Interviewer: The target is a rhodanese-like domain-containing protein from Thermodesulfobacteriota: MAINTGDDEAIDIAIFKKIISQNPDSIQLIDVRDKDEYAAGHFKTAVNIPTDELEKQIKTLSDAKPIVFVCNTGAKSGEAYYMLQDLRPDLKKVQYLDAECTYSADSTYKIQKPK

The starting design is an 84-residue minibinder: QSEEELLRIFEENVEEMEAELREEFGDDFEEMIEEEEEDELDEELANAVLDYLEKIVNQLGLDFWDMSRMYSFYKRYLRRRRAQ

The predicted pose of the binder on its target:
């Protein structure tokens, strides 16, 4: 039986903002956008692993800190979340940001609810 | 921390948390929690709840993952209370 159903898979936006502003090193922030998108602007502490490369790199992901996937929307970051659940069930603390994110070249950003 | 133990920690603290929130928000608190949709709290209320939960997780050596789960427990707690 699945214990952590839909309520726990998406990180709350308020919590994400608090982490990024106050303790960004407490999580492994993974940006699953294409390299060009990441290069144009990204969360300061984010590491880029595009979705089409994630399966190959998933074995190296650490269990030392919670993982949070981000993208432009929750579509691809959610896809990455489900891939990780399938391939690395040992990683228990994984969420994705279900939000519309706009990234700027100076590493500023906007995070908005999906609707 | 197991989901069951984290829920128990939350349940042991929710009344004190709400007492502090009532001190902070006064008469507005009861309206803020009664009119909120389950998915979204007023921004100022959300920040105050997270500040309180952060104190608990720091005191117990828990992490932001645990704080996130307790925040979800509070949103469910409010939803349950409104349904009654």
């Amino acid at each position: 039986m699945a214990i952590n159903t839909g309520d726990d898979e998406a990180i709350d936006i308020a919590i994400f903002k608090k982490i990024i502003s106050q303790n960004p090193d407490s999580i492994q922030l993974i940006d699953v956008r294409d390299k060009d998108e990441y290069a144009a602007g990204h969360f300061k502490t984010a590491v880029n692993i595009p979705t089409d490369e994630l399966e190959k790199q998933i074995k190296t992901l650490s269990d030392a800190k919670p993982i949070v996937f981000v993208c432009n929307t929750g579509a691809k970051s959610g896809e990455a979340y489900y891939m990780l659940q399938d391939l690395r069930p040992d990683l228990k603390k994984v969420q994705y940001l279900d939000a519309e994110c706009t990234y700027s070249a100076d590493s500023t950003y906007k995070i908005q609810k999906p609707k | 921390q197991s989901e069951e133990e984290l829920l128990r920690i939350f349940e042991e603290n929710v009344e004190e948390m709400e007492a502090e929130l009532r001190e902070e928000f006064g008469d507005d608190f009861e309206e803020m929690i009664e009119e909120e949709e389950e998915d979204e709290l007023d921004e100022e209320l959300a920040n105050a709840v997270l500040d309180y939960l952060e104190k608990i997780v720091n005191q117990l050596g828990l992490d932001f993952w645990d704080m996130s789960r307790m925040y979800s427990f509070y949103k469910r707690y409010l939803r349950r209370r409104r349904a009654q």

Where do they meet?

Designer: The binder's third and fourth helices lie against a target helix bearing Ala14, Ile15, Lys18 and Ile19. Nearby, the target offers acidic loop residues, Asp7, Asp8 and Asp12, and a patch around Pro66, Lys93 and Gln95. All structures and effects on binding here are computed predictions, not laboratory measurements.

Interviewer: With the starting design as the reference, what does L50F do?

Designer: Leu50, in the binder's third helix, rests against the target's Ala14, Ile15 and Lys18. The mutant ranks worse. Phenylalanine meets the same residues, but the binder's Glu54 and Met67 lose their packing against Lys18, so the ring may crowd its neighbours.

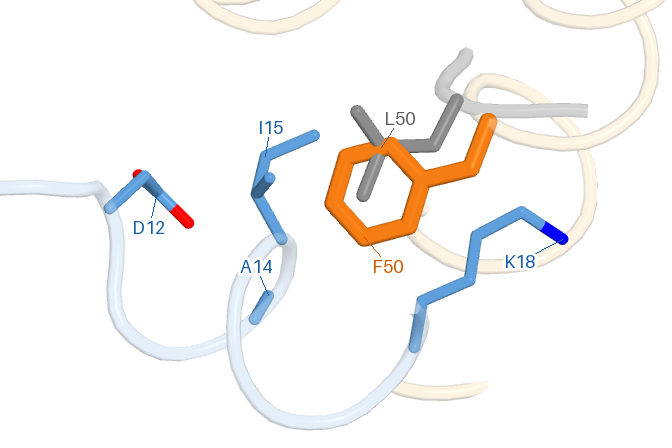
L50F beside target Ala14, Ile15 and Lys18, with the old side chain gray, the new one orange and target residues blue. Dashes in these pictures mark polar contacts in a single prediction; the description keeps to bonds found in a majority of the models.

Interviewer: What about E54L?

Designer: Glu54, a turn along that helix, forms a salt bridge with target Lys18. The ranking is about the same. Leucine only grazes the target's Gln22 and Asn23, suggesting the bridge is dispensable in this setting.

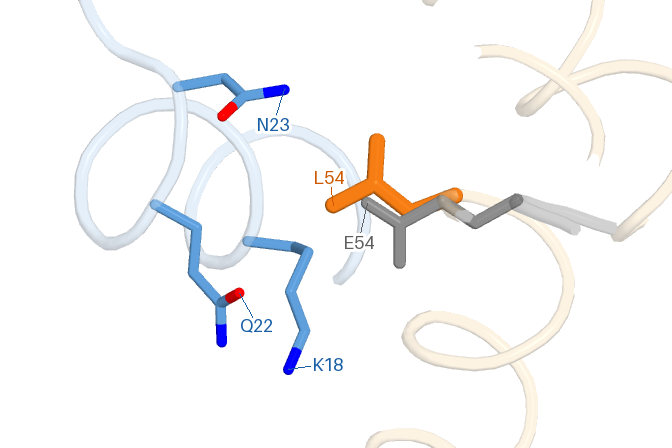
E54L with target Lys18, Gln22 and Asn23.

Interviewer: And E23Q?

Designer: Glu23, in the binder's first helix, has no lasting contact with the target. The mutant ranks about level. Glutamine makes none either, which probably explains the indifference.

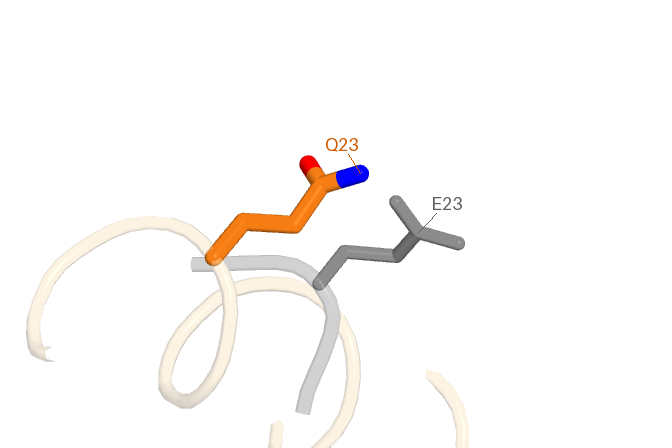
E23Q, with no target residue close enough to draw.

Interviewer: How does D63Q fare?

Designer: Asp63, in a binder loop, pairs with the charge of target Lys93. Predicted binding hardly changes. Glutamine merely brushes that lysine, so this salt bridge seems to contribute little.

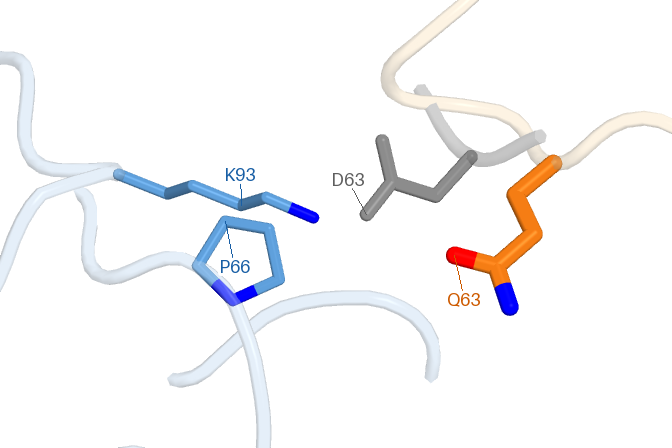
D63Q with target Pro66 and Lys93.

Interviewer: What if L50M and E54Q come together?

Designer: Binder Leu50 covers the target's Ala14, Ile15 and Lys18, and binder Glu54 pairs with that lysine. This mutant ranks alongside the reference. Methionine keeps leucine's partners, while glutamine has no stable contact. One sizeable hydrophobic side chain may simply stand in for another.

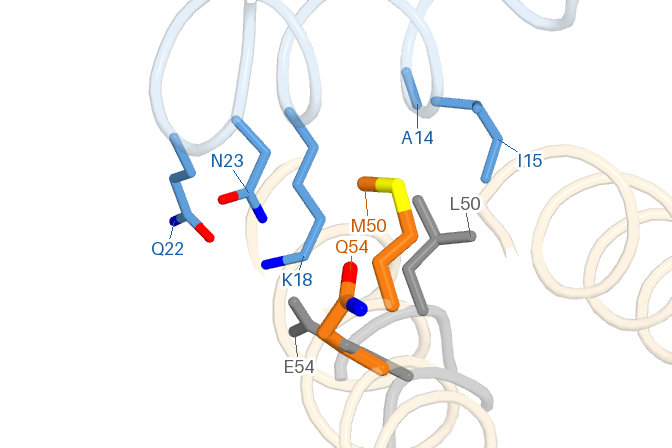
L50M and E54Q with target Ala14, Ile15, Lys18 and Gln22.

Interviewer: What happens with W65Q?

Designer: Trp65, in the binder's fourth helix, lies across the target's Pro66, Lys93 and Gln95. The result is a poorer predicted binder. Glutamine retains only Lys93, presumably because a narrow polar side chain cannot cover what the broad ring does.

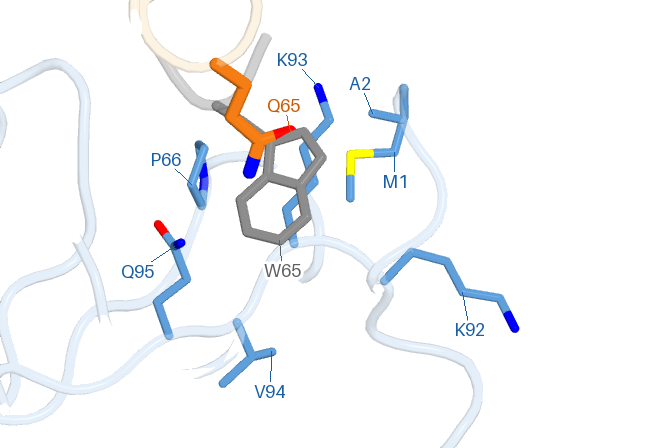
W65Q with target Pro66, Lys93 and Gln95.

Interviewer: And L50A?

Designer: This shortens the leucine facing the target's Ala14, Ile15 and Lys18. The mutant ranks better and becomes the reference. Alanine scarcely reaches those residues, but binder Phe64 gains target Ile11 and Val68, and binder Met67 gains target Ile15. Less bulk here may let the fourth helix settle against hydrophobic surface.

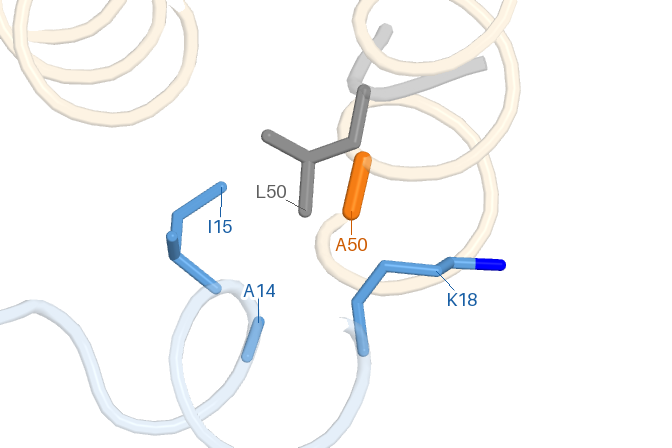
L50A with target Ala14, Ile15 and Lys18.

Interviewer: What do F64W and M67Q do together?

Designer: Both are in the binder's fourth helix. Phe64 nestles among the target's Ile11, Ile19, Ile27, Pro66 and Val68, while Met67 touches target Ile15 and Lys18. The pair ranks worse. Tryptophan loses Val68 and glutamine loses Lys18. An oversized ring or added polarity could be responsible, but their effects cannot be separated.

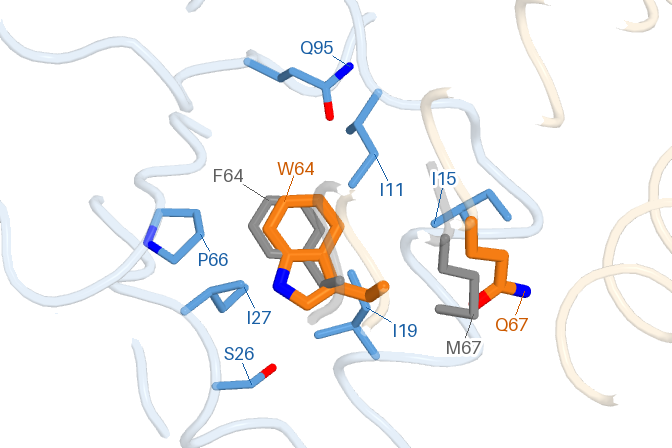
F64W and M67Q with target Ile11, Ile15, Ile19, Ile27 and Pro66.

Interviewer: How about E43M with R69H?

Designer: Glu43, in the binder's third helix, bridges to target Lys17, and Arg69, in its fourth, to target Asp8. This is a poorer predicted binder. Methionine only skims target Ile13 and Lys17, histidine has no steady partner, and binder Phe64 loses several hydrophobic contacts. Losing the charge pairs plausibly matters, though neither replacement is isolated.

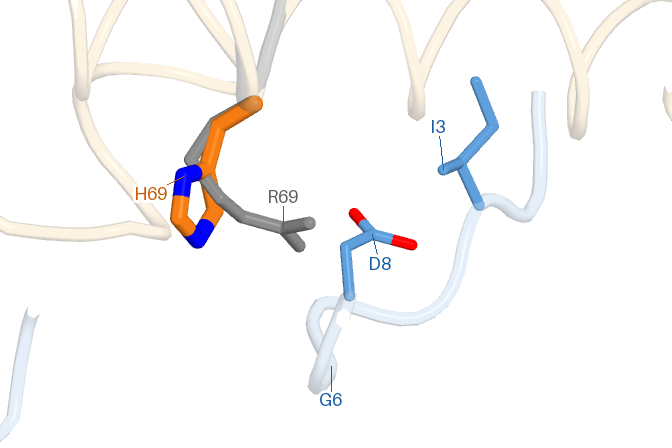
R69H with target Ile3, Gly6 and Asp8.

Interviewer: What does S72Q change?

Designer: Ser72, in the binder's fourth helix, hardly reaches target Asp8 and Asp12. The mutant is a better predicted binder, so S72Q joins L50A in the reference. Glutamine lies against Asp8 and hydrogen-bonds to the backbone of target Asp7. Its extra length apparently spans a gap that serine cannot.

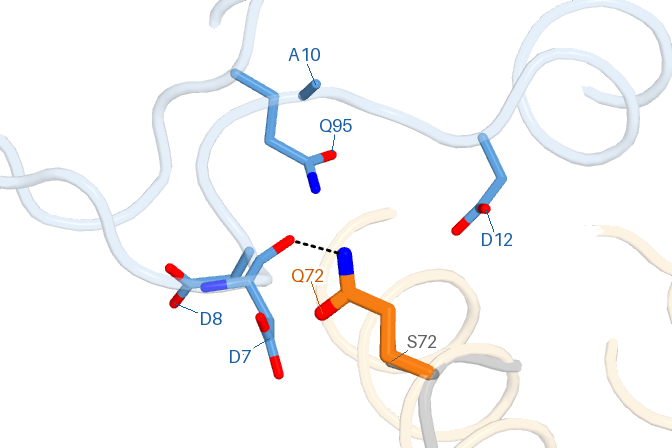
S72Q with target Asp7, Asp8 and Asp12.

Interviewer: And A50L with S68G?

Designer: Binder Ala50 now touches target Lys18, and Ser68, in the fourth helix, hydrogen-bonds to target Gln95. The combination ranks worse. Leucine regains target Ala14 and Ile15, while glycine loses the hydrogen bond. Either the restored bulk or glycine's tendency to loosen helices could contribute.

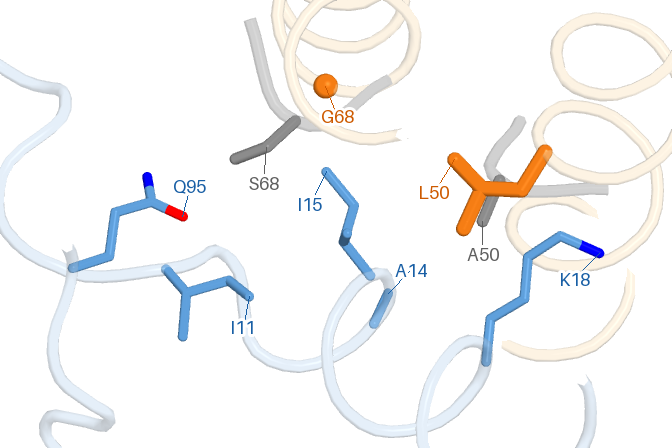
A50L and S68G with target Ala14, Ile15, Lys18 and Gln95.

Interviewer: What about A50L alone?

Designer: Only the alanine beside target Lys18 changes, and the mutant ranks far worse. Leucine again touches more of the target helix, but the binder's Met67, Ser68 and Gln72 lose their respective contacts with target Ile15, Gln95 and the Asp7 backbone. Local packing seems to come at the fourth helix's expense.

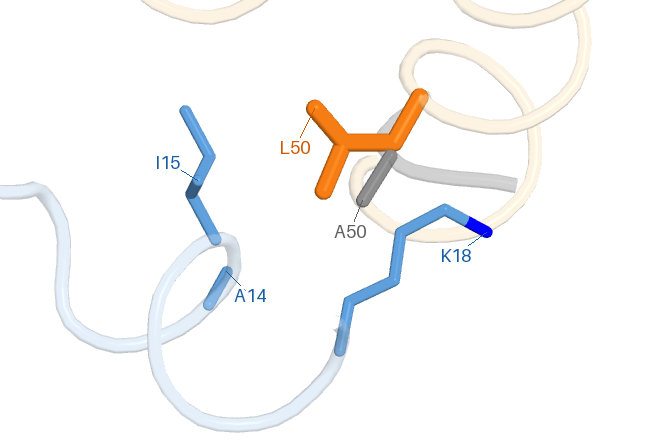
A50L with target Ala14, Ile15 and Lys18.

Interviewer: And A50L combined with E54L?

Designer: The binder's Ala50 and Glu54 both contact target Lys18. This mutant ranks worse than the reference. Leu50 meets target Ala14 and Ile15, Leu54 meets target Gln22, and neither holds Lys18. The same fourth-helix contacts disappear, again suggesting a cost of bulk at position 50, though the drop is smaller.

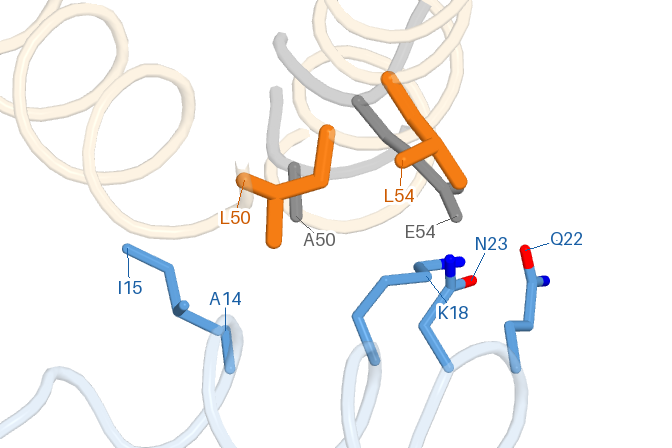
A50L and E54L with target Ala14, Ile15, Lys18 and Gln22.

Interviewer: How do E37Q and S68R fare?

Designer: Glu37, in a binder loop, pairs with target Lys113, while binder Ser68 bonds to target Gln95. Together the replacements rank better, and both enter the reference. Gln37 has no lasting contact, Arg68 leans on target Ile15, and binder Glu43 bridges to target Lys17. Arginine's long hydrocarbon stem may suit the isoleucine, but neither replacement can take sole credit.

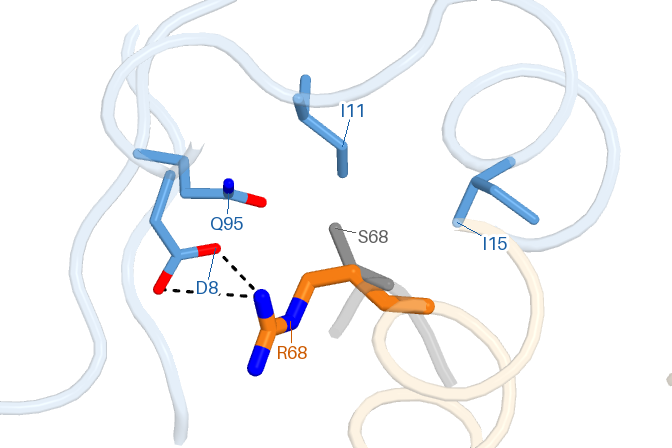
S68R with target Asp8, Ile11, Ile15 and Gln95.

Interviewer: What about E40D?

Designer: Glu40, in a binder loop, just brushes target Lys113. The ranking stays about level. Aspartate sits near the like charge of target Asp12, while binder Arg69 gains a bridge to target Asp8, possibly offsetting any repulsion.

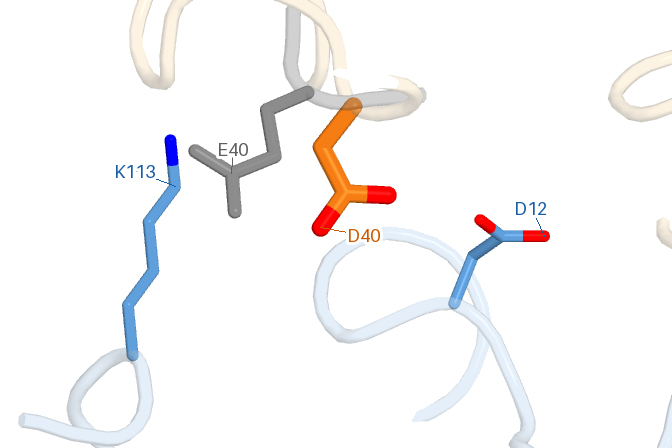
E40D with target Asp12 and Lys113.

Interviewer: And A50L with Q72N?

Designer: Binder Ala50 touches target Lys18, while Gln72 in this reference only skims the target's acidic loop and Gln95. The mutant is a far poorer predicted binder. Asparagine also skims the loop, leucine spreads onto target Ala14 and Ile15, and binder Met67 again loses Ile15. Leucine is the likelier cause, given its effect alone.

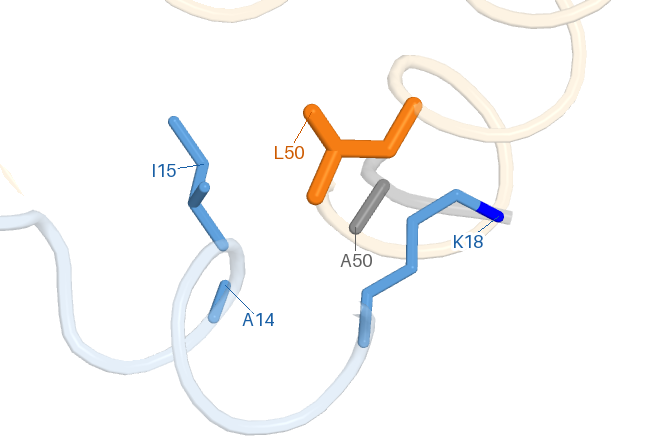
A50L with target Ala14, Ile15 and Lys18.

Interviewer: What does E54Q do by itself?

Designer: Binder Glu54 lies against target Gln22 and forms its salt bridge with Lys18. The mutant ranks worse. Glutamine still touches that lysine but lacks the charge, and binder Ala50 loses its contact there. Since removing the charge is tolerated in the starting design, its value probably depends on the surrounding interface.

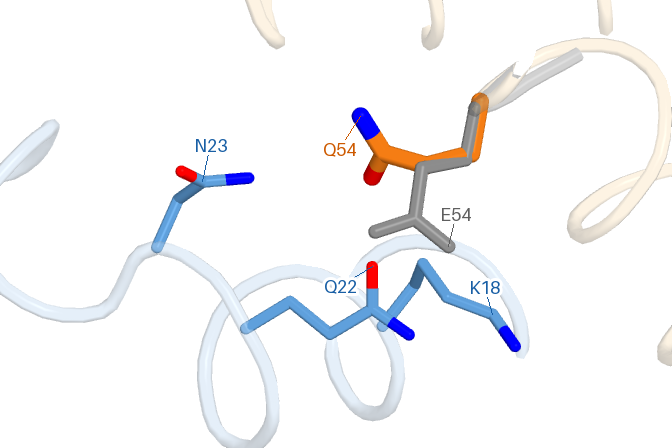
E54Q with target Lys18, Gln22 and Asn23.

Interviewer: How about I33T with D63S?

Designer: Neither Ile33, in the binder's second helix, nor its loop residue Asp63 has a steady target contact at this point. The mutant ranks better and becomes the reference. The new residues have none either, although binder Trp65 gains target Ile27, and binder Gln72 and Lys75 engage target Asp8. The contacts do not explain how either replacement brings this about.

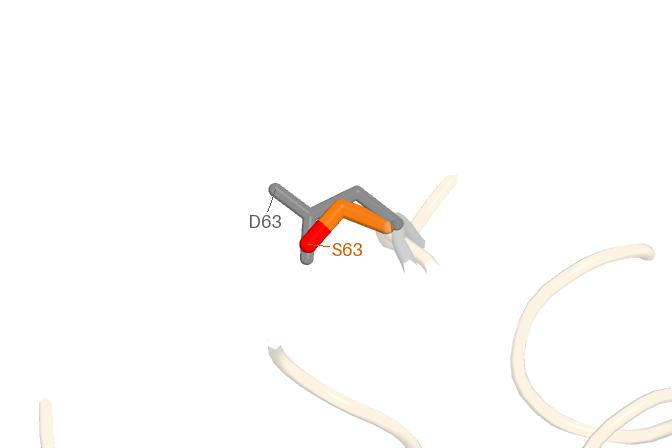
D63S, with no target residue close enough to draw.

Interviewer: And D51Q?

Designer: Asp51, in the binder's third helix, forms a salt bridge with target Lys18. Predicted binding is essentially unchanged, so the reference keeps aspartate. Glutamine hydrogen-bonds to the same lysine, apparently an adequate substitute.

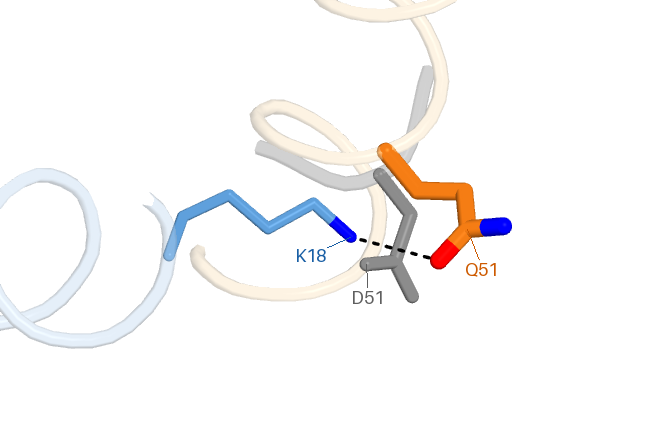
D51Q with target Lys18.

Interviewer: Which design ranks best overall?

Designer: The one carrying I33T, E37Q, L50A, D63S, S68R and S72Q: QSEEELLRIFEENVEEMEAELREEFGDDFEEMTEEEQEDELDEELANAVADYLEKIVNQLGLSFWDMRRMYQFYKRYLRRRRAQ

It ranks far better than the start, and its interface is predicted with confidence.

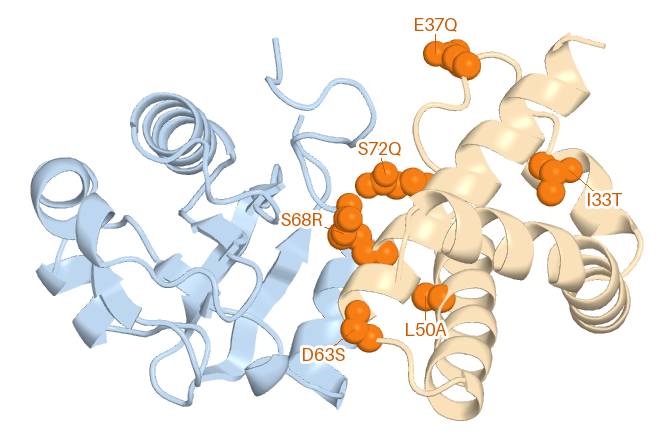
The final complex, with the target pale blue, the binder pale orange and side chains that differ from the start as orange spheres.

Interviewer: So what does this target want from a binder?

Designer: The predictions favor a closely seated fourth helix with a hydrophobic face. Binder Phe64 lies by target Ile19, Trp65 spreads its ring over the target's Pro66 patch, and Met67 and Tyr71 cover target Ile15. A small residue at binder position 50 appears to make room for this.

Toward the target's Asp7, Asp8 and Asp12, they favor long polar or positive side chains: the binder's Arg68, Arg69, Gln72 and Lys75, of which only Gln72 is supported by a single replacement. Opposite the target's Lys17 and Lys18, they favor keeping the binder's acidic Glu43 and Glu54, while position 51 also accepts glutamine.

They disfavor leucine or phenylalanine at position 50, glutamine at 65, and the pairs F64W with M67Q and E43M with R69H. Above all, they argue against bulk that gains contact at one position while costing it along the neighbouring helix.